Mutating a nanobody against a STAS domain-containing protein

The target is a STAS domain-containing protein from Neisseriaceae, possibly one domain of it: MHSECRDETVYLSGEVTVATVTAPLFHAYCQQLGYLKNSPAPAIDFSGVSQADSVCISLMATAKRSRPEAAWVFRGLPAGVAALAELYEVGGWITS

The starting nanobody, numbered sequentially along its chain: EVQLVESGGGLVQAGGSLRLSCVASGIIFNLEHAAWYRQPPGNERDWVATIKGEKLFYADSVKGRFTVSRDNAKNTLYLQMNSLEPEDTATYYCWDYRERIWGQGTLVTVSS

A model of the two together, with the target as the first chain:
């Protein structure tokens, strides 16, 4: 997983799976969420993700928990993750 | 057209109080999810407080001193600011999360 913050958005790329999201990478992701702390329209963009699993739901939950007052935008999710979101009854997170 | 108009800013001494108002017009009917932000002179815009349905959220720097509230009958968001400090000096903006619009801003100056 690679994560980059620009223009009030964290962009995710590469393989975003339970096997590839290590503790250091998760901490870097959380630090980049910190750059959004005053953003009125915070977003996570998954369009660069080549492989994904349920860890993407955990990353979205982390973002929502960091800013519970915000209207988070999650875009570019792979279809498999969107299906998991529906299964976990959190599909409302990814409609934009 | 949708507009947010803030009012109630002005000059106040430290320790004083002000109440800001943000009036919504157009298709915004209840400010269900709305916030106050502020921009100190020469600095970036900082989050102050949010109302989301019945939930209230505050920045640590204003918690216990500021109260956000809403009057649906008037389409108005309020910010009650008590125990004002010079560090609270800023232009205060209303933000609507649904329509993603800013108000014009109202200047608050807190003198020592």
């Amino acid at each position: 997983m690679h994560s980059e913050c620009r223009d009030e958005t964290v962009y995710l790329s590469g393989e975003v799976t339970v096997a590839t999201v290590t503790a250091p990478l998760f901490h870097a992701y959380c630090q980049q969420l910190g750059y959004l702390k005053n953003s009125p329209a915070p977003a996570i963009d998954f369009s660069g993700v080549s492989q994904a699993d349920s860890v993407c739901i955990s990353l979205m939950a982390t973002a929502k928990r960091s800013r519970p007052e915000a209207a988070w935008v999650f875009r570019g999710l792979p279809a498999g993750v969107a299906a998991l979101a529906e299964l976990y009854e959190v599909g409302g997170w990814i409609t934009s | 057209e949708v507009q947010l108009v803030e009012s109630g800013g002005g000059l106040v001494q430290a320790g004083g109080s002000l109440r800001l108002s943000c009036v919504a017009s157009g298709i915004i009917f209840n400010l269900e999810h709305a916030a106050w932000y502020r921009q100190p002179p020469g600095n970036e815009r900082d989050w102050v407080a949010t109302i989301k349905g019945e939930k209230l959220f505050y920045a640590d720097s204003v918690k216990g001193r500021f109260t956000v509230s809403r009057d649906n009958a008037k389409n108005t968001l309020y910010l009650q600011m008590n125990s004002l400090e010079p560090e609270d000096t800023a232009t205060y903006y209303c933000w609507d999360y649904r329509e993603r619009i800013w108000g014009q801003g109202t200047l608050v100056t807190v003198s020592s």

All structures and binding outcomes described here are computed predictions, not measurements.

Problem. The first mutant changes the binder's arginine 98 to lysine. Arg98 lies in CDR3 and has no lasting contact with the target. How does the mutant compare with the starting design?

Solution. It ranks about the same, so the starting design stays. Lys98 also keeps clear of the target, and trading one long, positive side chain for another probably changes little here.

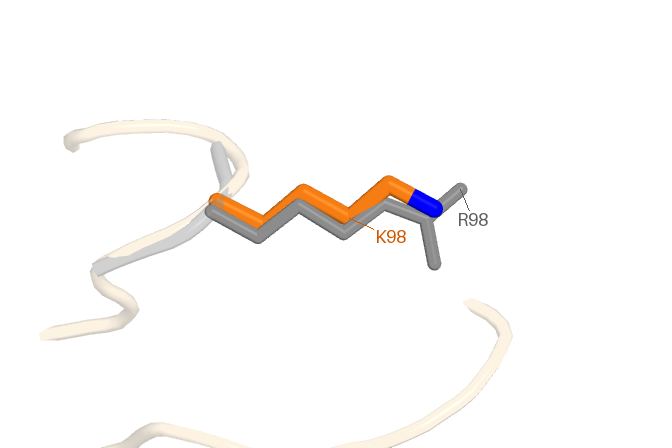
Binder arginine 98 to lysine, with the old side chain gray and the new one orange; target residues, blue in close-ups, are too distant to appear. In every panel, a dashed line is a polar contact in that particular model; the discussion ignores those that don't recur across predictions.

Problem. This mutant combines glutamate 54 to glycine in CDR2 with glutamate 99 to tyrosine in CDR3. Neither binder glutamate touches the target consistently. What does replacing both do?

Solution. The mutant ranks far worse and is discarded. It cannot be placed reliably on the target, so contacts offer no explanation, and the two mutations cannot be judged separately.

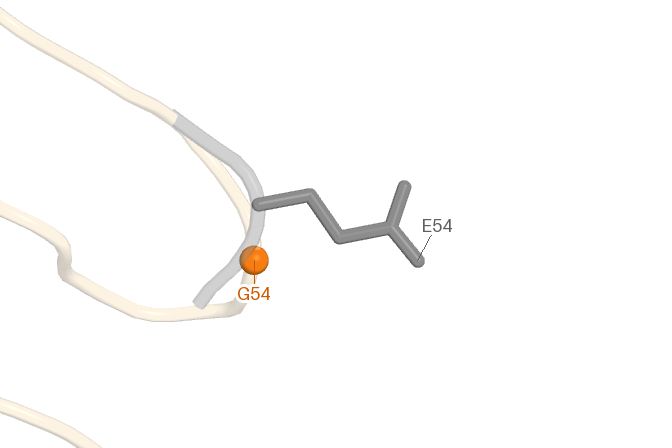
Binder glutamate 54 to glycine, with no target residue near enough to draw.

Problem. What happens with glutamate 99 to tyrosine alone, at that same noncontacting CDR3 position?

Solution. It ranks worse, again without a dependable pose, and Glu99 stays. The glutamate may matter indirectly, through loop shape or charge. The drop is smaller than for the pair, suggesting that Gly54 adds harm of its own.

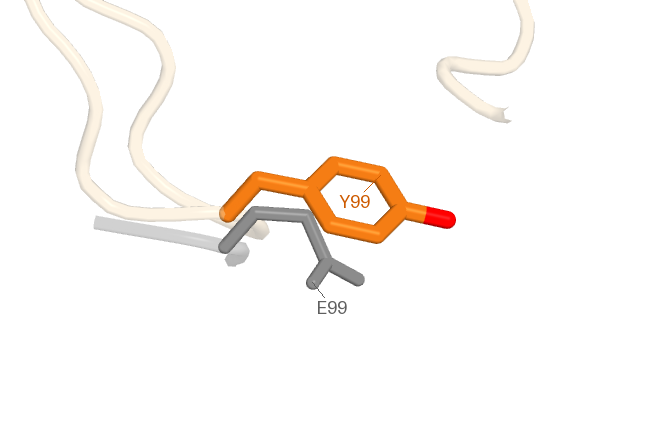
Binder glutamate 99 to tyrosine, with no target residue in range.

Problem. In the binder's CDR1, Leu31 makes no steady contact with the target. How does leucine 31 to phenylalanine fare?

Solution. This mutant ranks better and becomes the best design so far. Phe31 does not engage the target either, but the binder's framework Tyr37 gains hydrogen bonds to target Arg67 and the backbone of target Ser39. The larger ring may alter packing within the nanobody and so adjust how its binding face sits.

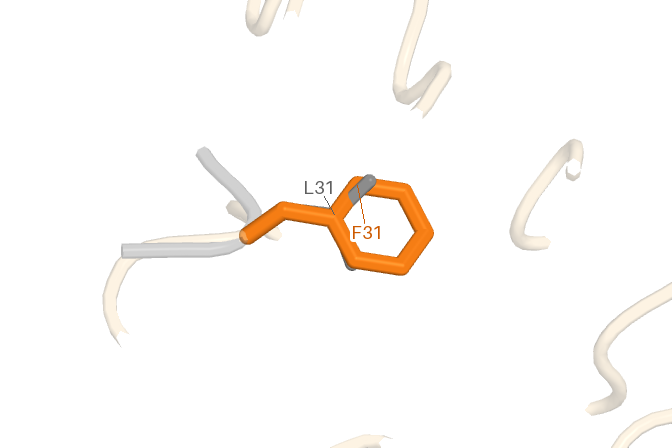
Binder leucine 31 to phenylalanine, with no target residue close enough to show.

Problem. Binder His33, in CDR1, hydrogen-bonds to the backbone of target Glu69 and rests against Ala70 and Ala71. Binder Trp95, in CDR3, lies on target Pro40 and hydrogen-bonds to its backbone. What follows from histidine 33 to valine with tryptophan 95 to tyrosine?

Solution. The pair ranks far worse and is dropped. No trustworthy pose emerges. Valine's side chain cannot hydrogen-bond, and tyrosine offers a smaller ring surface than tryptophan, so either mutation could be responsible.

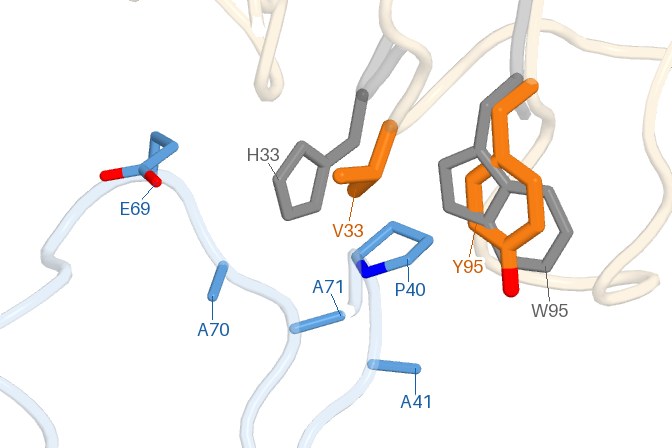
Binder histidine 33 to valine and tryptophan 95 to tyrosine, with target Pro40, Ala41, Glu69, Ala70 and Ala71.

Problem. Binder Lys55, in CDR2, has no regular partner on the target. Does lysine 55 to arginine change the ranking?

Solution. The ranking is essentially unchanged, and Lys55 stays. Arg55 just grazes target Pro68, apparently too lightly to matter, and the positive charge is preserved.

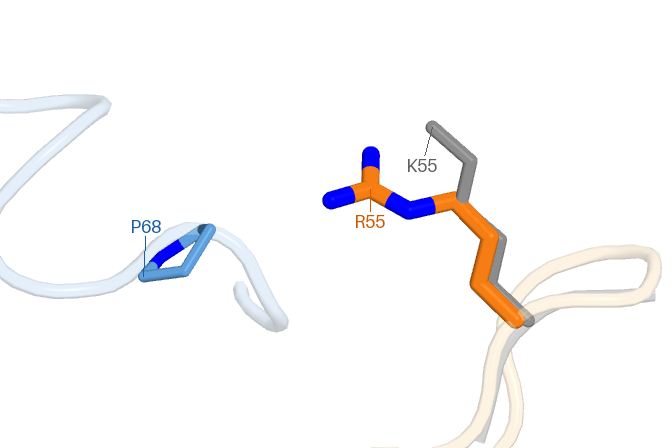
Binder lysine 55 to arginine, beside target Pro68.

Problem. Binder Thr50, in CDR2, packs against target Glu69, while binder Tyr97, in CDR3, covers target Ala70 and Ala71. How does threonine 50 to serine with tyrosine 97 to phenylalanine rank?

Solution. It ranks worse, so neither mutation is kept. Both new residues retain the old partners, which leaves the drop unexplained by contacts. The missing methyl group at 50, the missing hydroxyl at 97, or both may loosen the fit.

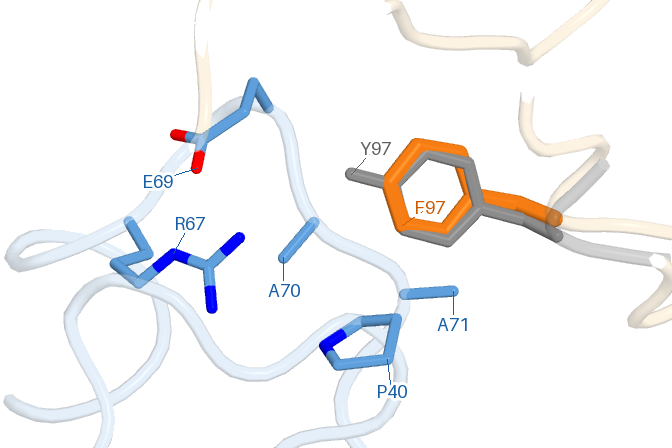
Binder tyrosine 97 to phenylalanine, with target Pro40, Arg67, Glu69, Ala70 and Ala71.

Problem. The ring of binder Phe57, in CDR2, lies against target Pro68 and Glu69. Binder Arg100, in CDR3, brushes target Ala41 and Val73. What comes of phenylalanine 57 to tyrosine with arginine 100 to glycine?

Solution. The result ranks far worse and is set aside. Its placement on the target is uncertain. The added hydroxyl might fit poorly, or glycine might make CDR3 too flexible, but this mutant cannot distinguish the two.

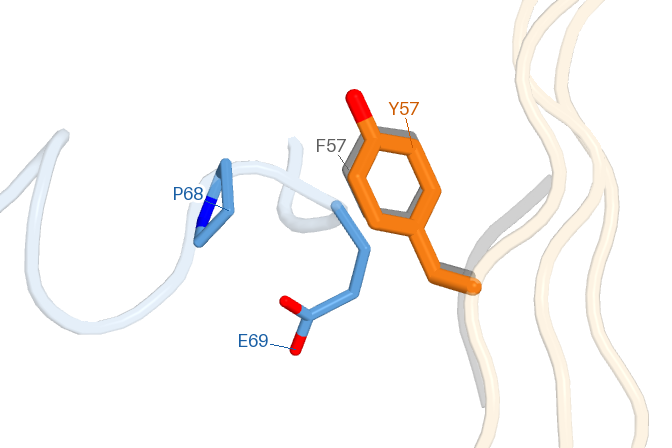
Binder phenylalanine 57 to tyrosine, beside target Pro68 and Glu69.

Problem. Asn30, in the binder's CDR1, has no persistent target contact. What is the effect of asparagine 30 to glycine?

Solution. The mutant ranks far worse, and Asn30 stays. Gly30 likewise stays off the target, and binder Tyr97 even gains packing on target Pro40, so contacts do not account for the loss. One possibility is that glycine loosens the loop leading to binder His33.

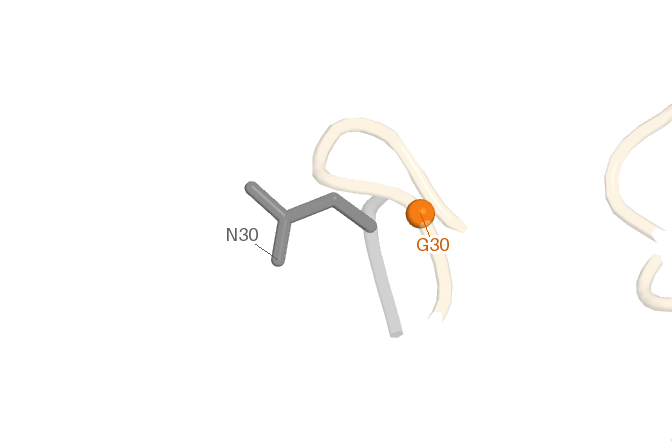
Binder asparagine 30 to glycine, with no target residue nearby to draw.

Problem. This mutant pairs isoleucine 28 to proline in CDR1 with tyrosine 97 to alanine in CDR3. Binder Ile28 has no stable target contact, whereas Tyr97 rests on target Ala70 and Ala71. Where does the pair rank?

Solution. It ranks better, and both mutations join Phe31 in the best design so far. Pro28 stays off the target, and Ala97 only skims target Ala71. Binder Trp95 now also packs against target Ala41 and Ala71, and the binder's framework Glu44 gains a hydrogen bond to target Asn38.

In exchange, binder His33 leaves target Ala70, and the hydrogen bonds from binder Tyr37 to target Ser39 and from the backbone of binder Trp47 to target Asn38 disappear. Removing the ring at 97 plausibly lets the target settle against Trp95, although the mutation at 28 may share the credit.

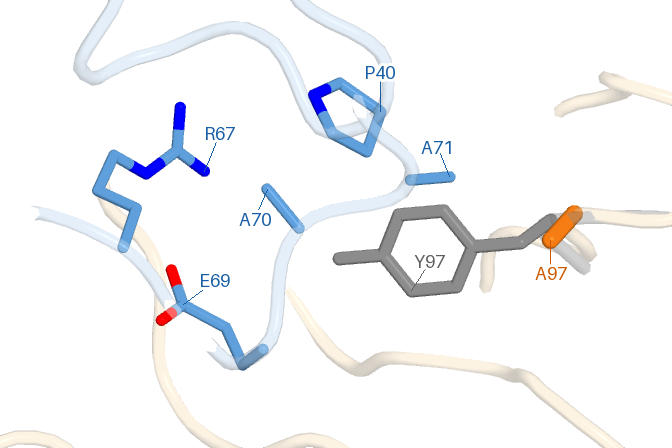
Binder tyrosine 97 to alanine, with target Pro40, Arg67, Glu69, Ala70 and Ala71.

Problem. Binder His33 still hydrogen-bonds to the backbone of target Glu69 and touches Ala71. How does histidine 33 to serine fare?

Solution. Serine ranks far worse, so His33 is retained. Ser33 makes no sustained target contact, and binder Lys52 loses its packing against target Glu69. Serine can form hydrogen bonds, but it is probably too short to reach this backbone or replace the ring.

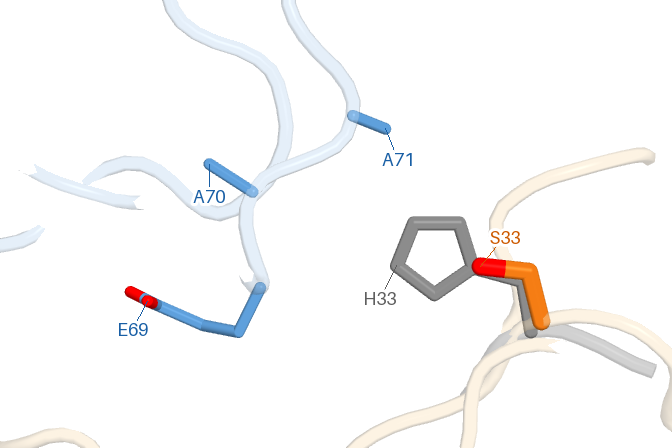
Binder histidine 33 to serine, with target Glu69, Ala70 and Ala71.

Problem. Binder Ala97 makes only glancing contact with target Ala71. What does alanine 97 to phenylalanine do?

Solution. It ranks far worse, and Ala97 stays. Phe97 packs against target Ala70 and Ala71, binder His33 regains target Ala70, and the backbone of binder Trp47 again bonds to target Asn38. However, binder Trp95 loses target Ala41 and Ala71, and binder Glu44 loses its bond to target Asn38. This single mutation largely reverses the earlier rearrangement, supporting the idea that a ring at 97 obstructs a more favorable fit around Trp95.

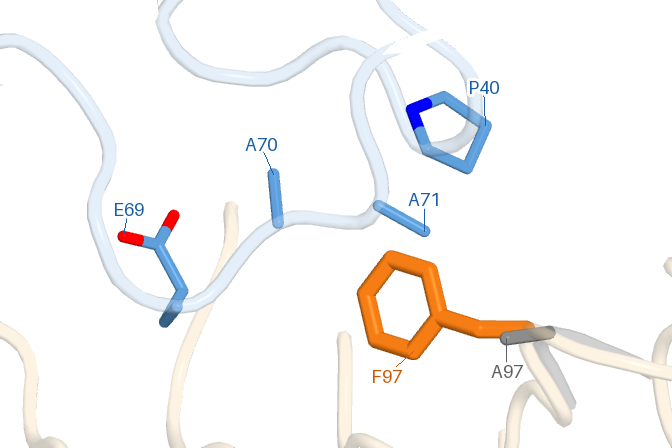
Binder alanine 97 to phenylalanine, with target Pro40, Glu69, Ala70 and Ala71.

Problem. Binder Trp95 spans target Pro40, Ala41 and Ala71. How does tryptophan 95 to leucine compare?

Solution. The leucine mutant ranks far worse and is not kept. It has no convincing pose. Leucine is hydrophobic too, but presumably lacks the broad, flat surface needed to bridge the two target loops.

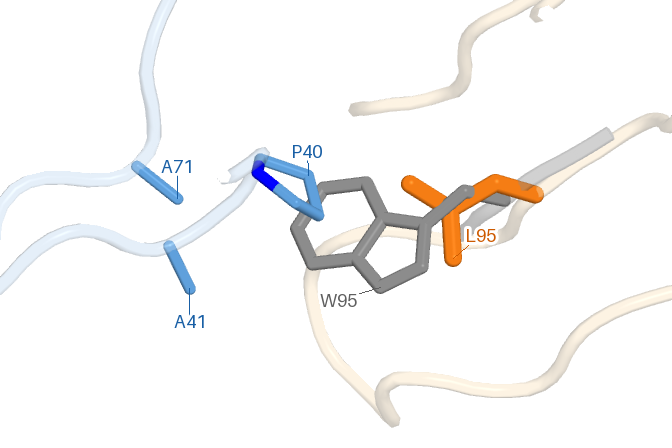
Binder tryptophan 95 to leucine, with target Pro40, Ala41 and Ala71.

Problem. Binder Phe57 sits on target Pro68 and Glu69, while binder Arg100 now grazes only target Val73. What results from phenylalanine 57 to tryptophan with arginine 100 to valine?

Solution. This combination ranks worse and is dropped. Trp57 keeps both partners, while Val100 has none. Binder Lys52 moves away from the like-charged target Lys64, but loses its hydrogen bond to the backbone of target Pro68 and its packing on Glu69. The bulkier ring may displace Lys52, though the loss of Arg100 could also contribute.

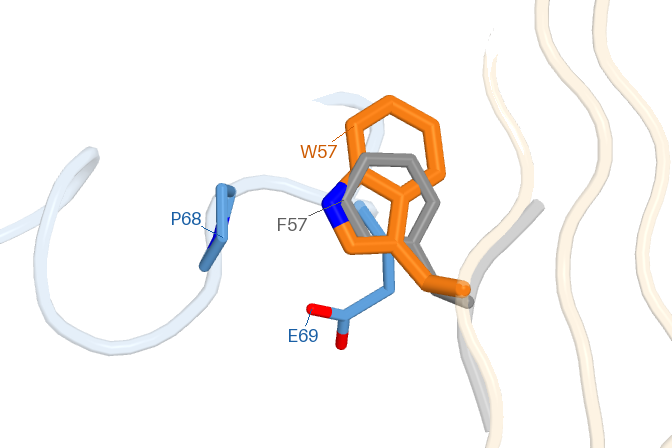
Binder phenylalanine 57 to tryptophan, beside target Pro68 and Glu69.

Problem. What happens when the only mutation is phenylalanine 57 to proline, at the same CDR2 site facing target Pro68 and Glu69?

Solution. The mutant ranks far worse, leaving Phe57 in place. Pro57 scarcely reaches target Glu69. Binder Lys52 loses its packing on that glutamate and its bond to the backbone of target Ala70, and binder Tyr37 parts from target Asn38. Both the loss of aromatic surface and proline's constraint on the backbone are plausible causes.

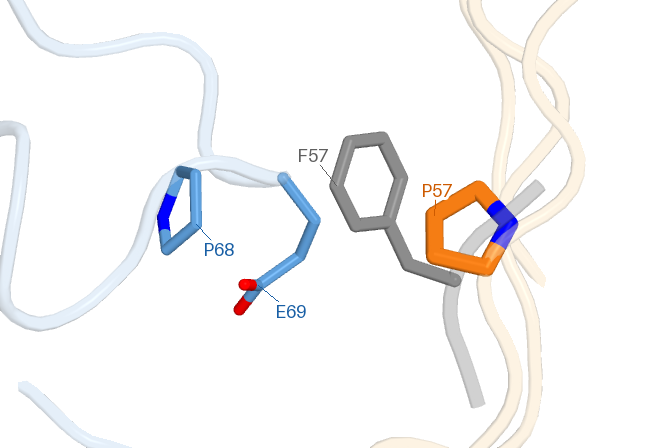
Binder phenylalanine 57 to proline, beside target Pro68 and Glu69.

Problem. Binder Pro28, in CDR1, has no consistent target contact. How does proline 28 to aspartate rank?

Solution. It comes out about level, and Pro28 stays. Asp28 also remains off the target. Proline itself therefore seems unnecessary, which fits a leading role for Ala97 in the earlier gain, though removing Ile28 could still have helped.

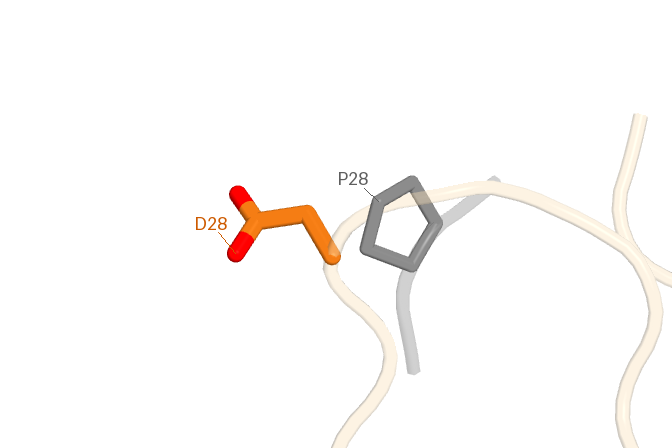
Binder proline 28 to aspartate, with no target residue within drawing range.

Problem. Binder Phe57 meets target Pro68 and Glu69, and binder Trp95 meets target Pro40, Ala41 and Ala71. What does phenylalanine 57 to glycine with tryptophan 95 to leucine give?

Solution. It gives a mutant that ranks far worse and is discarded. No reliable pose is found. Leu95 alone already ranks far worse, so this result says little about Gly57.

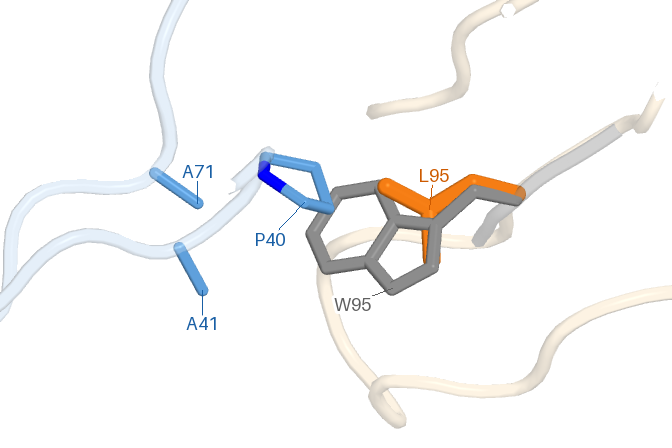
Binder tryptophan 95 to leucine, with the mutant overlaid on the earlier design's pose near target Pro40, Ala41 and Ala71.

Problem. Next, phenylalanine 57 to valine accompanies arginine 100 to threonine. The binder's old ring contacts target Pro68 and Glu69, and its arginine lightly touches target Val73. What is the outcome?

Solution. The pair ranks far worse, and neither mutation carries forward. The binder has no well-defined position on the target. Valine may be too short to cover the loop as phenylalanine does, but its effect cannot be separated from that of Thr100.

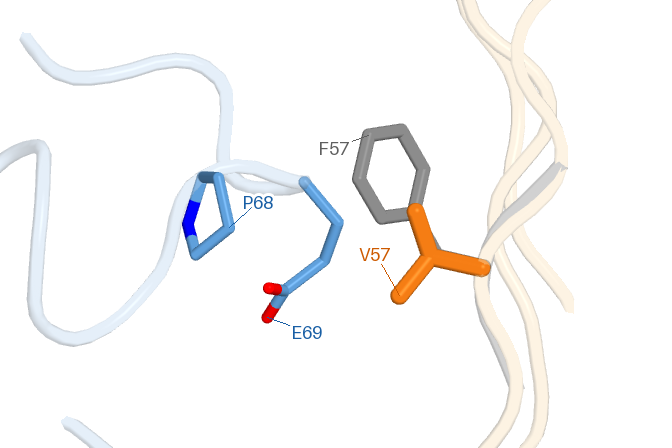
Binder phenylalanine 57 to valine, with the mutant overlaid on the earlier design's pose near target Pro68 and Glu69.

Problem. Starting from those same binder residues and contacts, how does phenylalanine 57 to aspartate with arginine 100 to threonine fare?

Solution. It ranks far worse and is set aside. The binder adopts a different pose, in which Asp57 has no steady partner and Thr100 packs against target Phe26. Replacing a ring with a negative charge beside target Glu69 may disfavor the original site, although Thr100 could play a part.

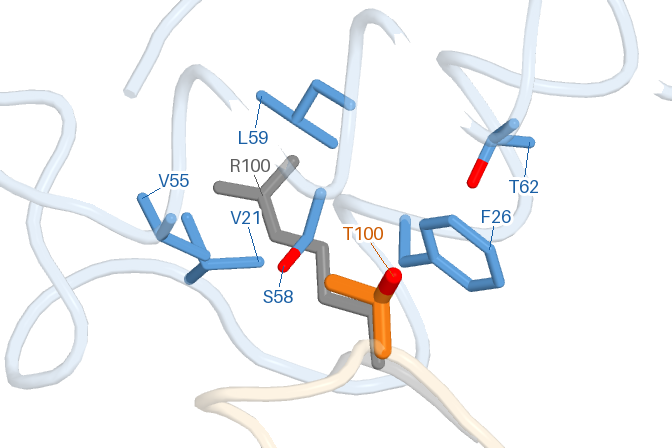
Binder arginine 100 to threonine, with the earlier binder overlaid on the mutant's pose near target Val21, Phe26, Val55, Ser58, Leu59 and Thr62.

The best design overall carries isoleucine 28 to proline, leucine 31 to phenylalanine and tyrosine 97 to alanine. It ranks far better than the start, and its interface is predicted with moderate confidence.

Its sequence is: EVQLVESGGGLVQAGGSLRLSCVASGIPFNFEHAAWYRQPPGNERDWVATIKGEKLFYADSVKGRFTVSRDNAKNTLYLQMNSLEPEDTATYYCWDARERIWGQGTLVTVSS

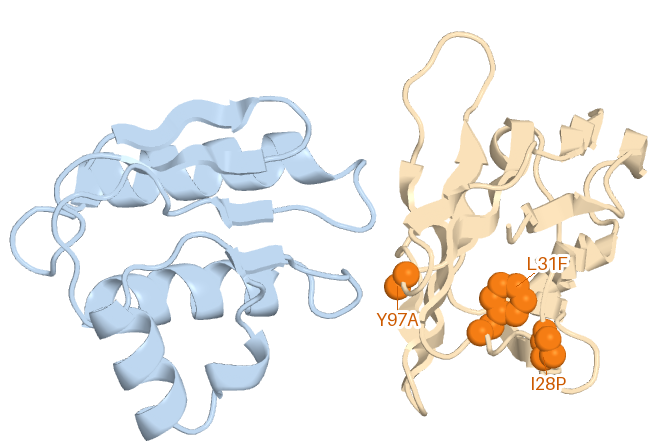
The final complex, with the target pale blue, the binder pale orange and the side chains that differ from the start as orange spheres.

The predictions favor a binder that holds two target loops, Asn38 to Ala41 and Arg67 to Ala71. On the first, the aromatic binder residues Tyr37, Trp95 and Trp102 gather on target Pro40, while binder Glu44 hydrogen-bonds to target Asn38. Trp95 and Tyr37 also reach the second loop, at target Ala71 and Arg67 respectively. There, binder His33 and Lys52 hydrogen-bond to the backbone, binder Phe57 covers target Pro68 and Glu69, and binder Trp47 and Thr50 pack against that glutamate.

In the binder, the favored choices are a broad tryptophan ring at 95, a small residue at 97, histidine's reach and hydrogen bonding at 33, and phenylalanine at both 31 and 57, though most alternatives at 57 come paired with another mutation. The predictions disfavor a ring at 97 and smaller side chains at 33, 57 or 95. Away from the interface, they tolerate conservative swaps at 55 and 98 and aspartate at 28, but penalize glycine at 30 and tyrosine at 99, so a residue without target contacts is not necessarily free to change.